The target is a DUF7793 domain-containing protein from Aureispira.

Target sequence: MEYSTRSLKIIVRPDNIVEVSTRKDWDQPDTLETAKENAEAMQKIIRGKRMAVLSYVPDQYISKDVMAYYDSIESDEVANALIANSFGAKLIVNAFLRLTGRSLGSTEKGKGPMKVFSKKEEAVRWLLEILAETK

Starting nanobody, numbered sequentially along the chain: QVQLQESGGGLVQAGGSLRLSCAASGRTSDIFVFGWFRQAPGKEREFVAAIDWDSGDTNYADSVKGRFTISRDNAKNTVYLQMNSLKPEDTAVYYCAAGLIAVKEEQYEYWGQGTQVTVSS

Predicted structure:
């Protein structure tokens, strides 16, 4: 099942992984407005379901305000795997961690664990392990 | 409120080496990335190399990959560009730049005044 926002392509997989990437026809940084639209779409897809998220980190500028917004919202996913392969994507992940104080692999503020991967296969394996856990 | 000062430019023969330095001062705690850019006469400024200040991860333009090395000294708030196997095409003014979250040239907030590198045949 495929969904879209102005900036995102969202694919809901049969194994309950939600894949999120920037749309190919979107070349602007997200604003608070588009970030809220993205968050609402994700919440609508995930609410009341046991799902994990696989996010492809964009090689695109993200403001401190947008990062803080994403960190401030509640989310229902059981885990987040971040794919960061480019210099820019890795820079964004590192900036997010420094600015928010969040630690990888921990369940801070009621959020599921977050982990960074270079390869999709490793990320998917980890997410499926989490999804297979009881409760 | 960050100031960047480049040094180490000069004249060198083709095949030679130079090491550029970029010292950062002021409010540097918000700097996440340092980059080197260069501008040859009559050309647009182009990316050379960047380093993630925290992780040490690097990125290079294809034209300098294997010849140039960017590095950092966190204690001195200084970034270096080691330039080996220099070619006449490397002749340019080299600029140090720094930013919070800078993926593209226009997102770098702070710039040095530049240092001239001239590579003779």
């Amino acid at each position: 099942m495929e969904y879209s926002t102005r900036s995102l392509k969202i694919i809901v997989r049969p194994d309950n992984i939600v894949e999120v990437s920037t749309r190919k026809d979107w070349d602007q940084p997200d604003t608070l407005e588009t970030a809220k639209e993205n968050a609402e779409a994700m919440q609508k897809i995930i609410r009341g379901k046991r799902m994990a998220v696989l996010s492809y980190v964009p090689d695109q500028y993200i403001s401190k305000d947008v990062m803080a917004y994403y960190d401030s919202i509640e989310s229902d996913e059981v885990a987040n795997a971040l794919i960061a392969n480019s210099f820019g994507a890795k820079l964004i992940v590192n900036a997010f961690l420094r600015l928010t104080g969040r630690s990888l692999g921990s369940t801070e503020k009621g959020k599921g664990p977050m982990k960074v991967f270079s390869k999709k296969e490793e990320a998917v394996r980890w997410l499926l392990e989490i999804l297979a856990e009881t409760k | 409120q960050v100031q960047l000062q480049e040094s180490g430019g000069g004249l060198v023969q083709a095949g030679g080496s130079l090491r550029l330095s970029c010292a950062a001062s002021g409010r540097t705690s918000d700097i996440f990335v340092f980059g080197w850019f260069r501008q040859a006469p009559g050309k647009e400024r182009e990316f050379v190399a960047a380093i993630d200040w925290d992780s040490g991860d690097t990125n290079y333009a294809d034209s300098v990959k294997g010849r140039f090395t960017i590095s950092r000294d966190n204690a001195k708030n200084t970034v270096y560009l080691q330039m080996n196997s220099l070619k006449p095409e490397d002749t340019a003014v080299y600029y140090c730049a720094a930013g919070l979250i800078a993926v593209k040239e226009e997102q770098y907030e702070y710039w040095g005044q530049g240092t001239q590198v001239t590579v003779s045949s």

Every complex described here is a computed model, and every binding outcome is a prediction rather than a measurement.

Q: What does L100Q/V103I do in the binder's CDR3 loop?

A: This variant is predicted to bind better and becomes the parent, the design on which further mutations are made. Where Leu100 rested against the target's Lys64, Gln100 forms a hydrogen bond with it. Ile103 keeps target Gly88 and trades Asp59 for Ile92, a natural partner for a hydrophobic side chain. Either mutation could supply the gain.

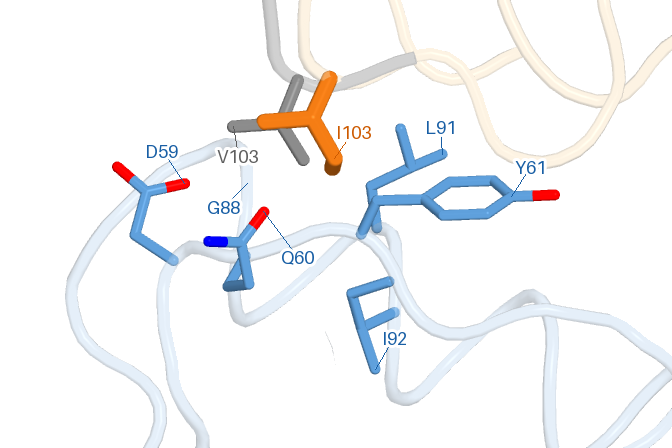
V103I near target Asp59, Gly88 and Ile92, with the old side chain gray, the new one orange and target residues blue. Here and below, any dashes link polar atoms that lie close in one sampled model; only those that persist from model to model count as bonds in the text.

Q: How does F32L/I101L/Q107E fare?

A: It is predicted to bind far worse. In the parent, Phe32 covers target Ala95, Arg98 and Leu99, while Ile101 and Gln107 share target Tyr61. The variant cannot be placed reliably, so its contacts are unknown.

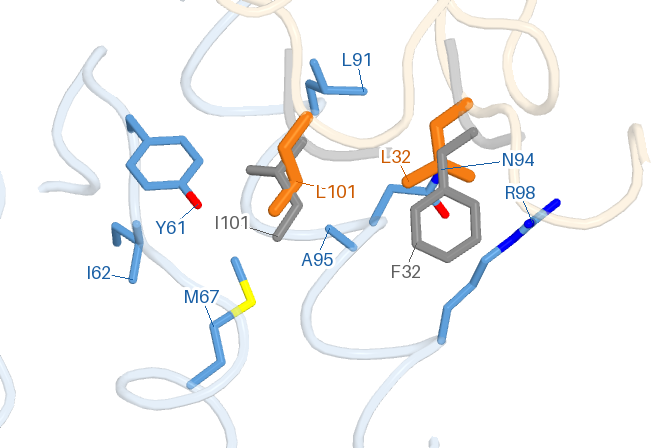
I101L and F32L with target Tyr61, Met67, Ala95 and Arg98.

Q: What about I31D/A50M/I101W/Q107S?

A: Predicted binding is much worse, with no dependable pose. Larger side chains may crowd the places where Ala50 meets target Phe87 and Ile101 meets target Tyr61, Lys64 and Met67.

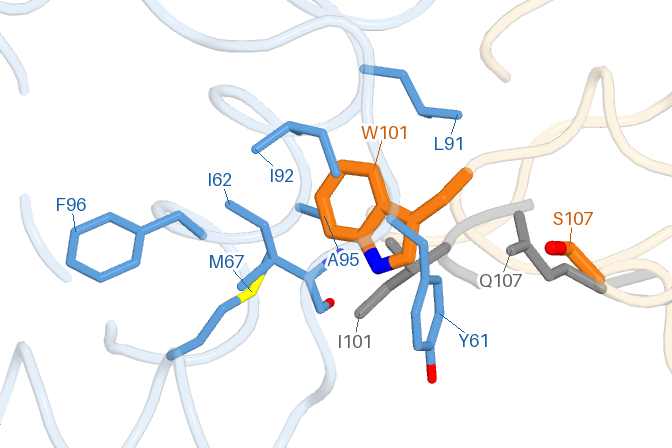
I101W and Q107S, laid onto the parent's pose, near target Tyr61 and Met67.

Q: And F32L/I101L, leaving Gln107 alone?

A: The pair is predicted to bind worse than the parent. Leu32 loses target Leu99, and Leu101 exchanges target Lys64 and Met67 for Leu91 and Ile92. The drop was larger with Q107E included, so that glutamate appears costly in this setting.

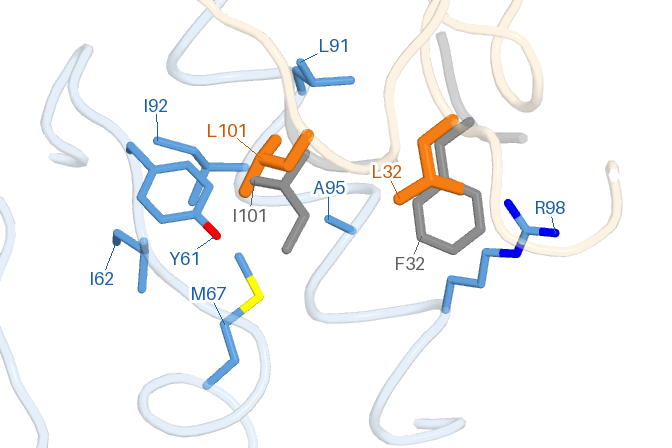
I101L and F32L with target Met67, Leu91, Ile92 and Arg98.

Q: What follows from A50S/Q100R/Q107R?

A: The variant is expected to bind far worse, and its position is uncertain. Arg100 puts a positive charge where glutamine hydrogen-bonded to the target's positive Lys64, making repulsion one possible cause.

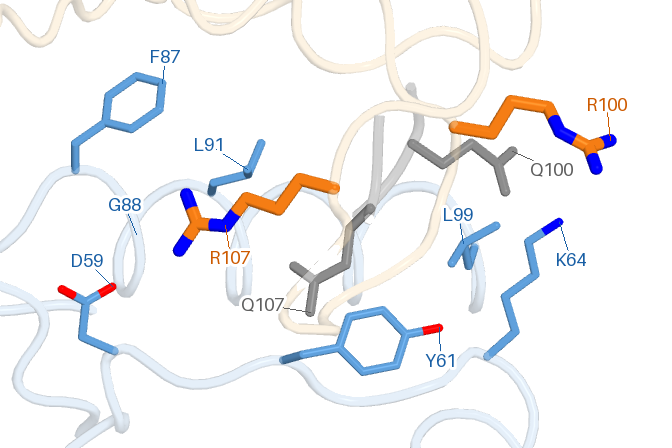
Q100R and Q107R, overlaid on the parent's pose, near target Lys64 and Tyr61.

Q: Where does A50P/D54N/N59T/I101K lead?

A: To much worse predicted binding, without a trustworthy complex. Asn54 lacks the charge behind Asp54's salt bridge to target Arg98, and Lys101 brings charge to a largely hydrophobic contact. The other mutations alter residues that lie against target Phe87.

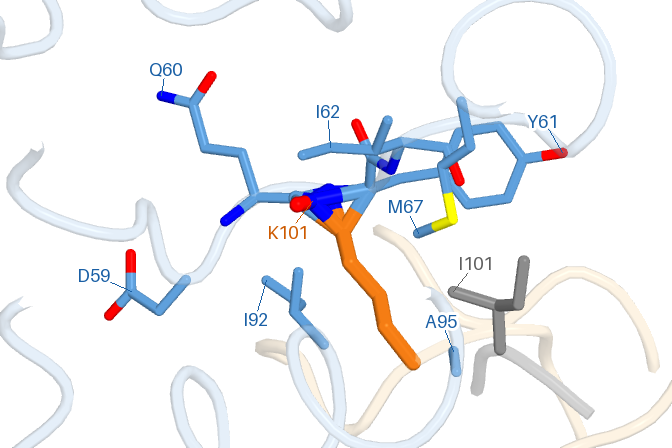
I101K among target Tyr61, Met67 and Ile92.

Q: How does CDR3 take A102S/I103V/E106S/Q107E?

A: The variant is predicted to bind far worse. Val103 meets target Phe87 instead of Gly88 and Ile92, Gln100 loses its hydrogen bond, and Ile101 leaves target Tyr61. A new salt bridge from binder Asp30 to target Lys64 apparently cannot compensate.

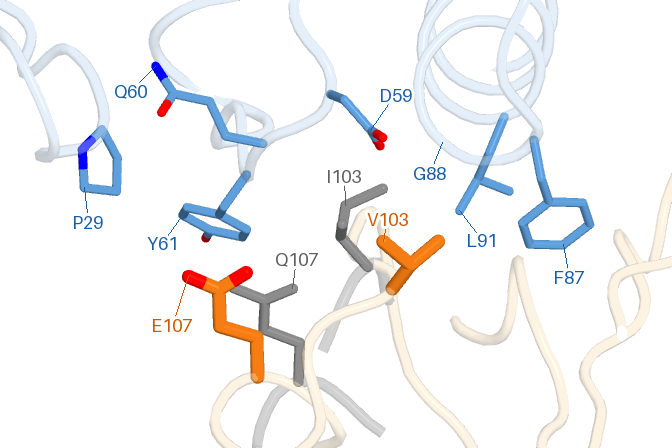
I103V and Q107E with target Tyr61, Phe87 and Gly88.

Q: What happens with I31L/D54Y/I101V/A102Q?

A: Modelled binding is far worse. Tyr54 still touches target Arg98 but cannot form a salt bridge. Val101 finds new hydrophobic partners, yet Gln100's bond to target Lys64 and Ile103's contact with target Ile92 disappear. Any of these losses could matter.

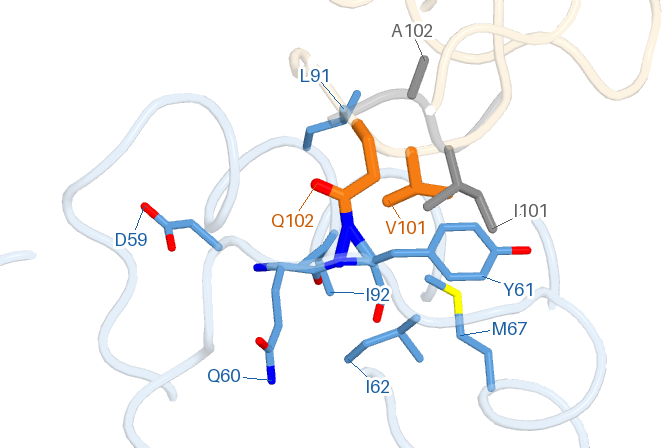
I101V and A102Q with target Tyr61, Met67, Leu91 and Ile92.

Q: What should we expect of A50R/D54E/I103V?

A: It is predicted to bind much worse, and no reliable pose emerges. Glu54 preserves the negative charge, but a long, charged Arg50 may fit poorly where alanine sat against target Phe87. Val103 also shortens the side chain that reached target Ile92.

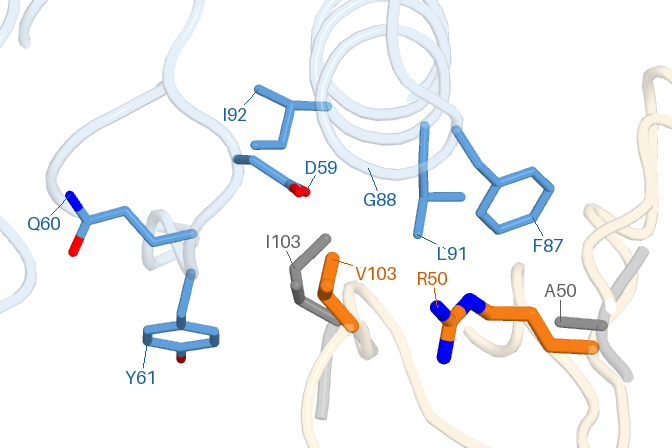
I103V and A50R near target Phe87, Gly88 and Ile92.

Q: How about F32I/D57Y/T58L/N59M, mostly in CDR2?

A: This too is predicted to bind far worse. The parent's Asp57 and Asn59 lie against target Phe87, so more hydrophobic replacements might seem suitable. With the variant's placement unresolved, contacts cannot explain the result.

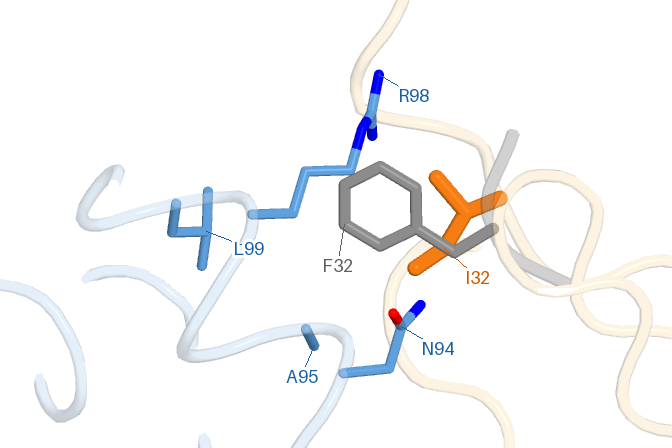
F32I beside target Asn94, Ala95, Arg98 and Leu99.

Q: What does F32V/A102W/I103Y bring?

A: Worse predicted binding. Trp102 spreads over the target's Asp59 to Tyr61 loop, Gly88 and Ile92, where alanine only grazed Leu91. However, Tyr103 leaves target Ile92, Val32 loses target Ala95 and Leu99, and Ile101 loses target Met67. A broad new contact need not improve the whole interface.

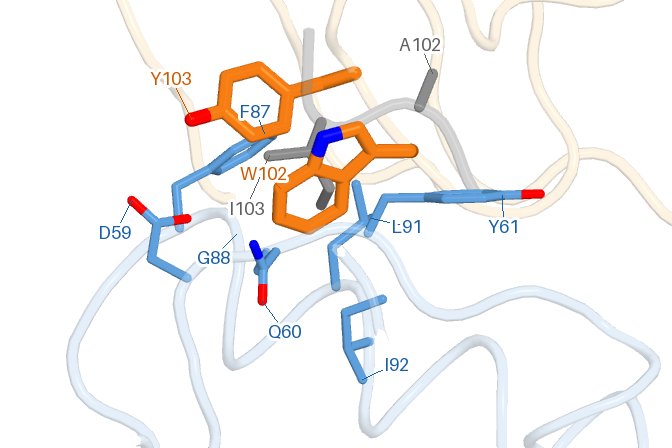
I103Y and A102W with target Tyr61, Phe87, Gly88 and Ile92.

Q: What is the effect of F32L/Q100F/Q107E?

A: The variant is predicted to bind better and becomes the parent. Phe100 gives up the hydrogen bond but lies against target Lys64, Ala95 and Arg98, plausibly using the nonpolar stems of the charged residues. Leu32 trades target Leu99 for Leu91 and Asn94, while Glu107 stays on target Tyr61. Since F32L and Q107E also appeared in poorer variants, Phe100 is a tempting explanation, though it is never tested alone.

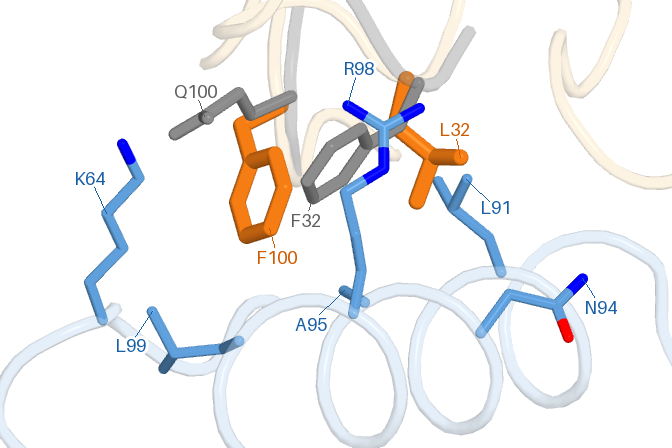
F32L and Q100F with target Lys64, Leu91, Ala95 and Arg98.

Q: How does this parent respond to D30T/A50S/I103K?

A: Binding is predicted to be far worse, and the pose is unreliable. Ile103 contacted target Gln60, Gly88 and Ile92, a partly hydrophobic site that may not accept lysine's charge. Ser50 also adds polarity beside target Phe87.

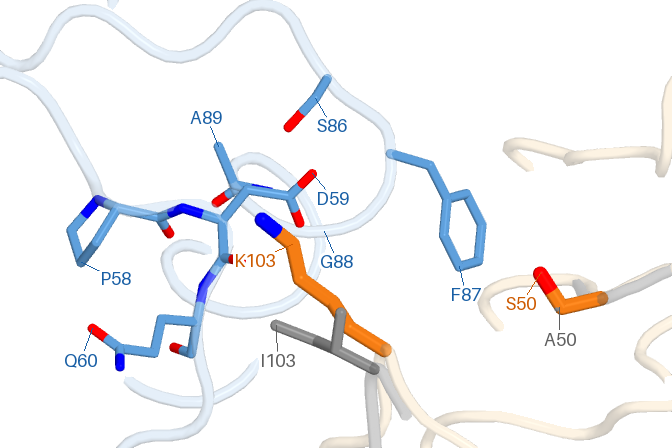
I103K and A50S, placed on the parent's pose, near target Gln60, Phe87 and Gly88.

Q: What comes of F34Y/E109K?

A: It is predicted to bind about as well, and the parent stays. Neither position holds a consistent contact with the target before or after mutation.

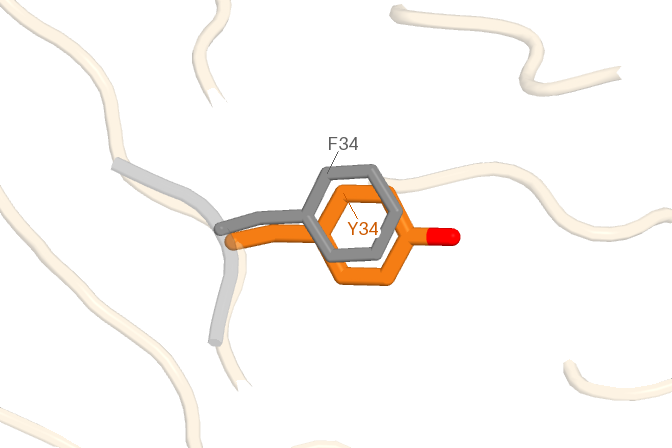
F34Y, with no target residue near enough to draw.

Q: And T28I/F34Y/G99A/I101L?

A: This variant is predicted to bind better, and all four mutations carry forward. Of these residues, only Leu101 steadily touches the target, keeping Tyr61 and Ala95, adding Ile62, Leu91 and Ile92, and releasing Met67. The binder's Phe100 now picks up Met67, which may be why leucine suits this parent when the earlier F32L/I101L fell short. The other mutations could contribute indirectly through loop shape.

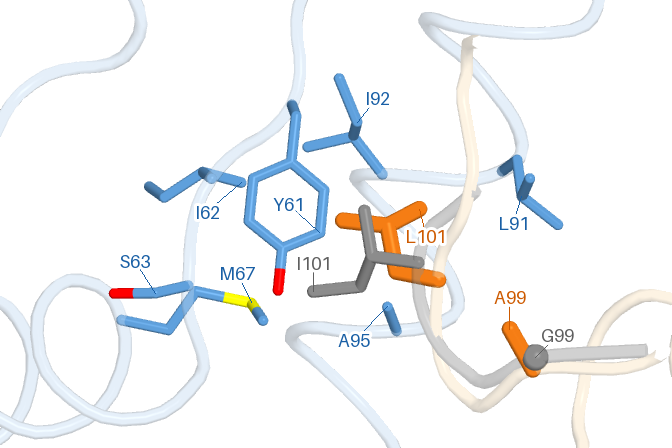
I101L and G99A with target Tyr61, Ile62, Met67 and Ile92.

Q: What does L32N/L101F do?

A: It is predicted to bind far worse. Asn32 gains a hydrogen bond to target Arg98 but loses Leu91 and Asn94. Phe101 swaps target Ala95 for Gln60, and Ile103 loses target Tyr61 and Ile92. The new bond probably does not repay the disturbed packing.

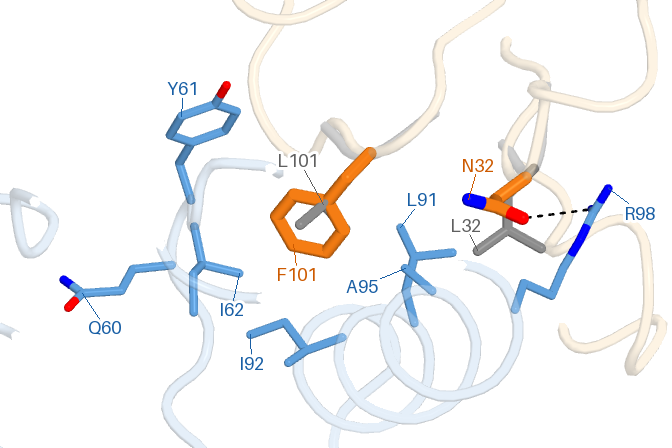
L101F and L32N with target Tyr61, Leu91, Ala95 and Arg98.

Q: How does I28T/I103L/E107Q compare?

A: Predicted binding is essentially unchanged, so the parent is kept. Binder position 28 has no lasting contact either way. Leu103 retains target Asp59, Gln60, Gly88 and Ile92 but not Tyr61, which Gln107 touches just as glutamate did.

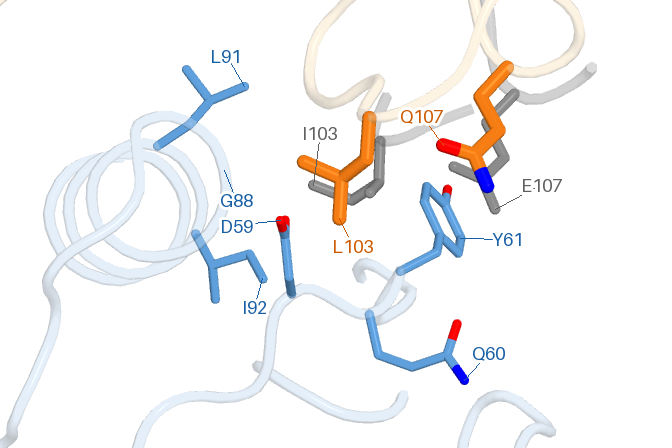
I103L and E107Q with target Asp59, Tyr61, Gly88 and Ile92.

The best design overall carries T28I/F32L/F34Y/G99A/L100F/I101L/V103I/Q107E. It is predicted to bind far better than the starting nanobody, with a confidently modelled interface.

Final sequence: QVQLQESGGGLVQAGGSLRLSCAASGRISDILVYGWFRQAPGKEREFVAAIDWDSGDTNYADSVKGRFTISRDNAKNTVYLQMNSLKPEDTAVYYCAAAFLAIKEEEYEYWGQGTQVTVSS

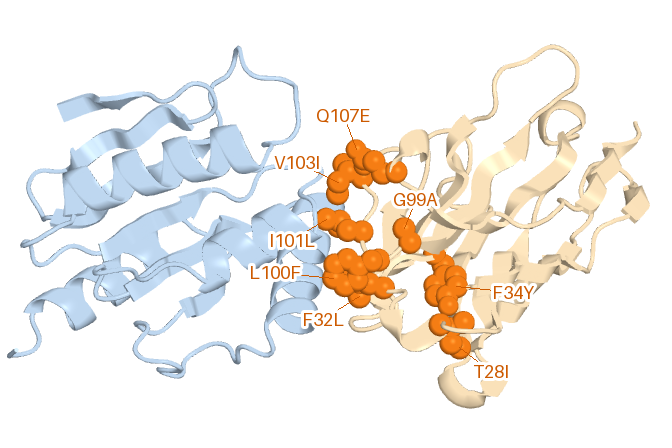
The final complex, with the target pale blue, the binder pale orange and side chains that differ from the start as orange spheres.

What, then, does this target want from a binder? The predictions favor a hydrophobic CDR3: Phe100 across target Lys64, Met67, Ala95 and Arg98, Leu101 between target Tyr61 and the helix bearing Leu91 and Ile92, and isoleucine or leucine at 103 against target Gly88 and Ile92. With these in place, either glutamate or glutamine at 107 can meet target Tyr61.

In the other loops, they favor Leu32 along that same helix, Asp52 hydrogen-bonded to target Asn94, and Asp54 paired with target Arg98, which also bonds to the binder's backbone at Ser29 and Ile31. The binder's Val33, Ala50, Asp57 and Asn59 surround target Phe87 and appear worth keeping.

The predictions argue against positive charge at binder positions 100, 101 and 103, aromatic rings at 101 or 103, a polar residue at 32, and replacing Ala50 or Asp54. Each of these cautions is an inference from mutations made in combination.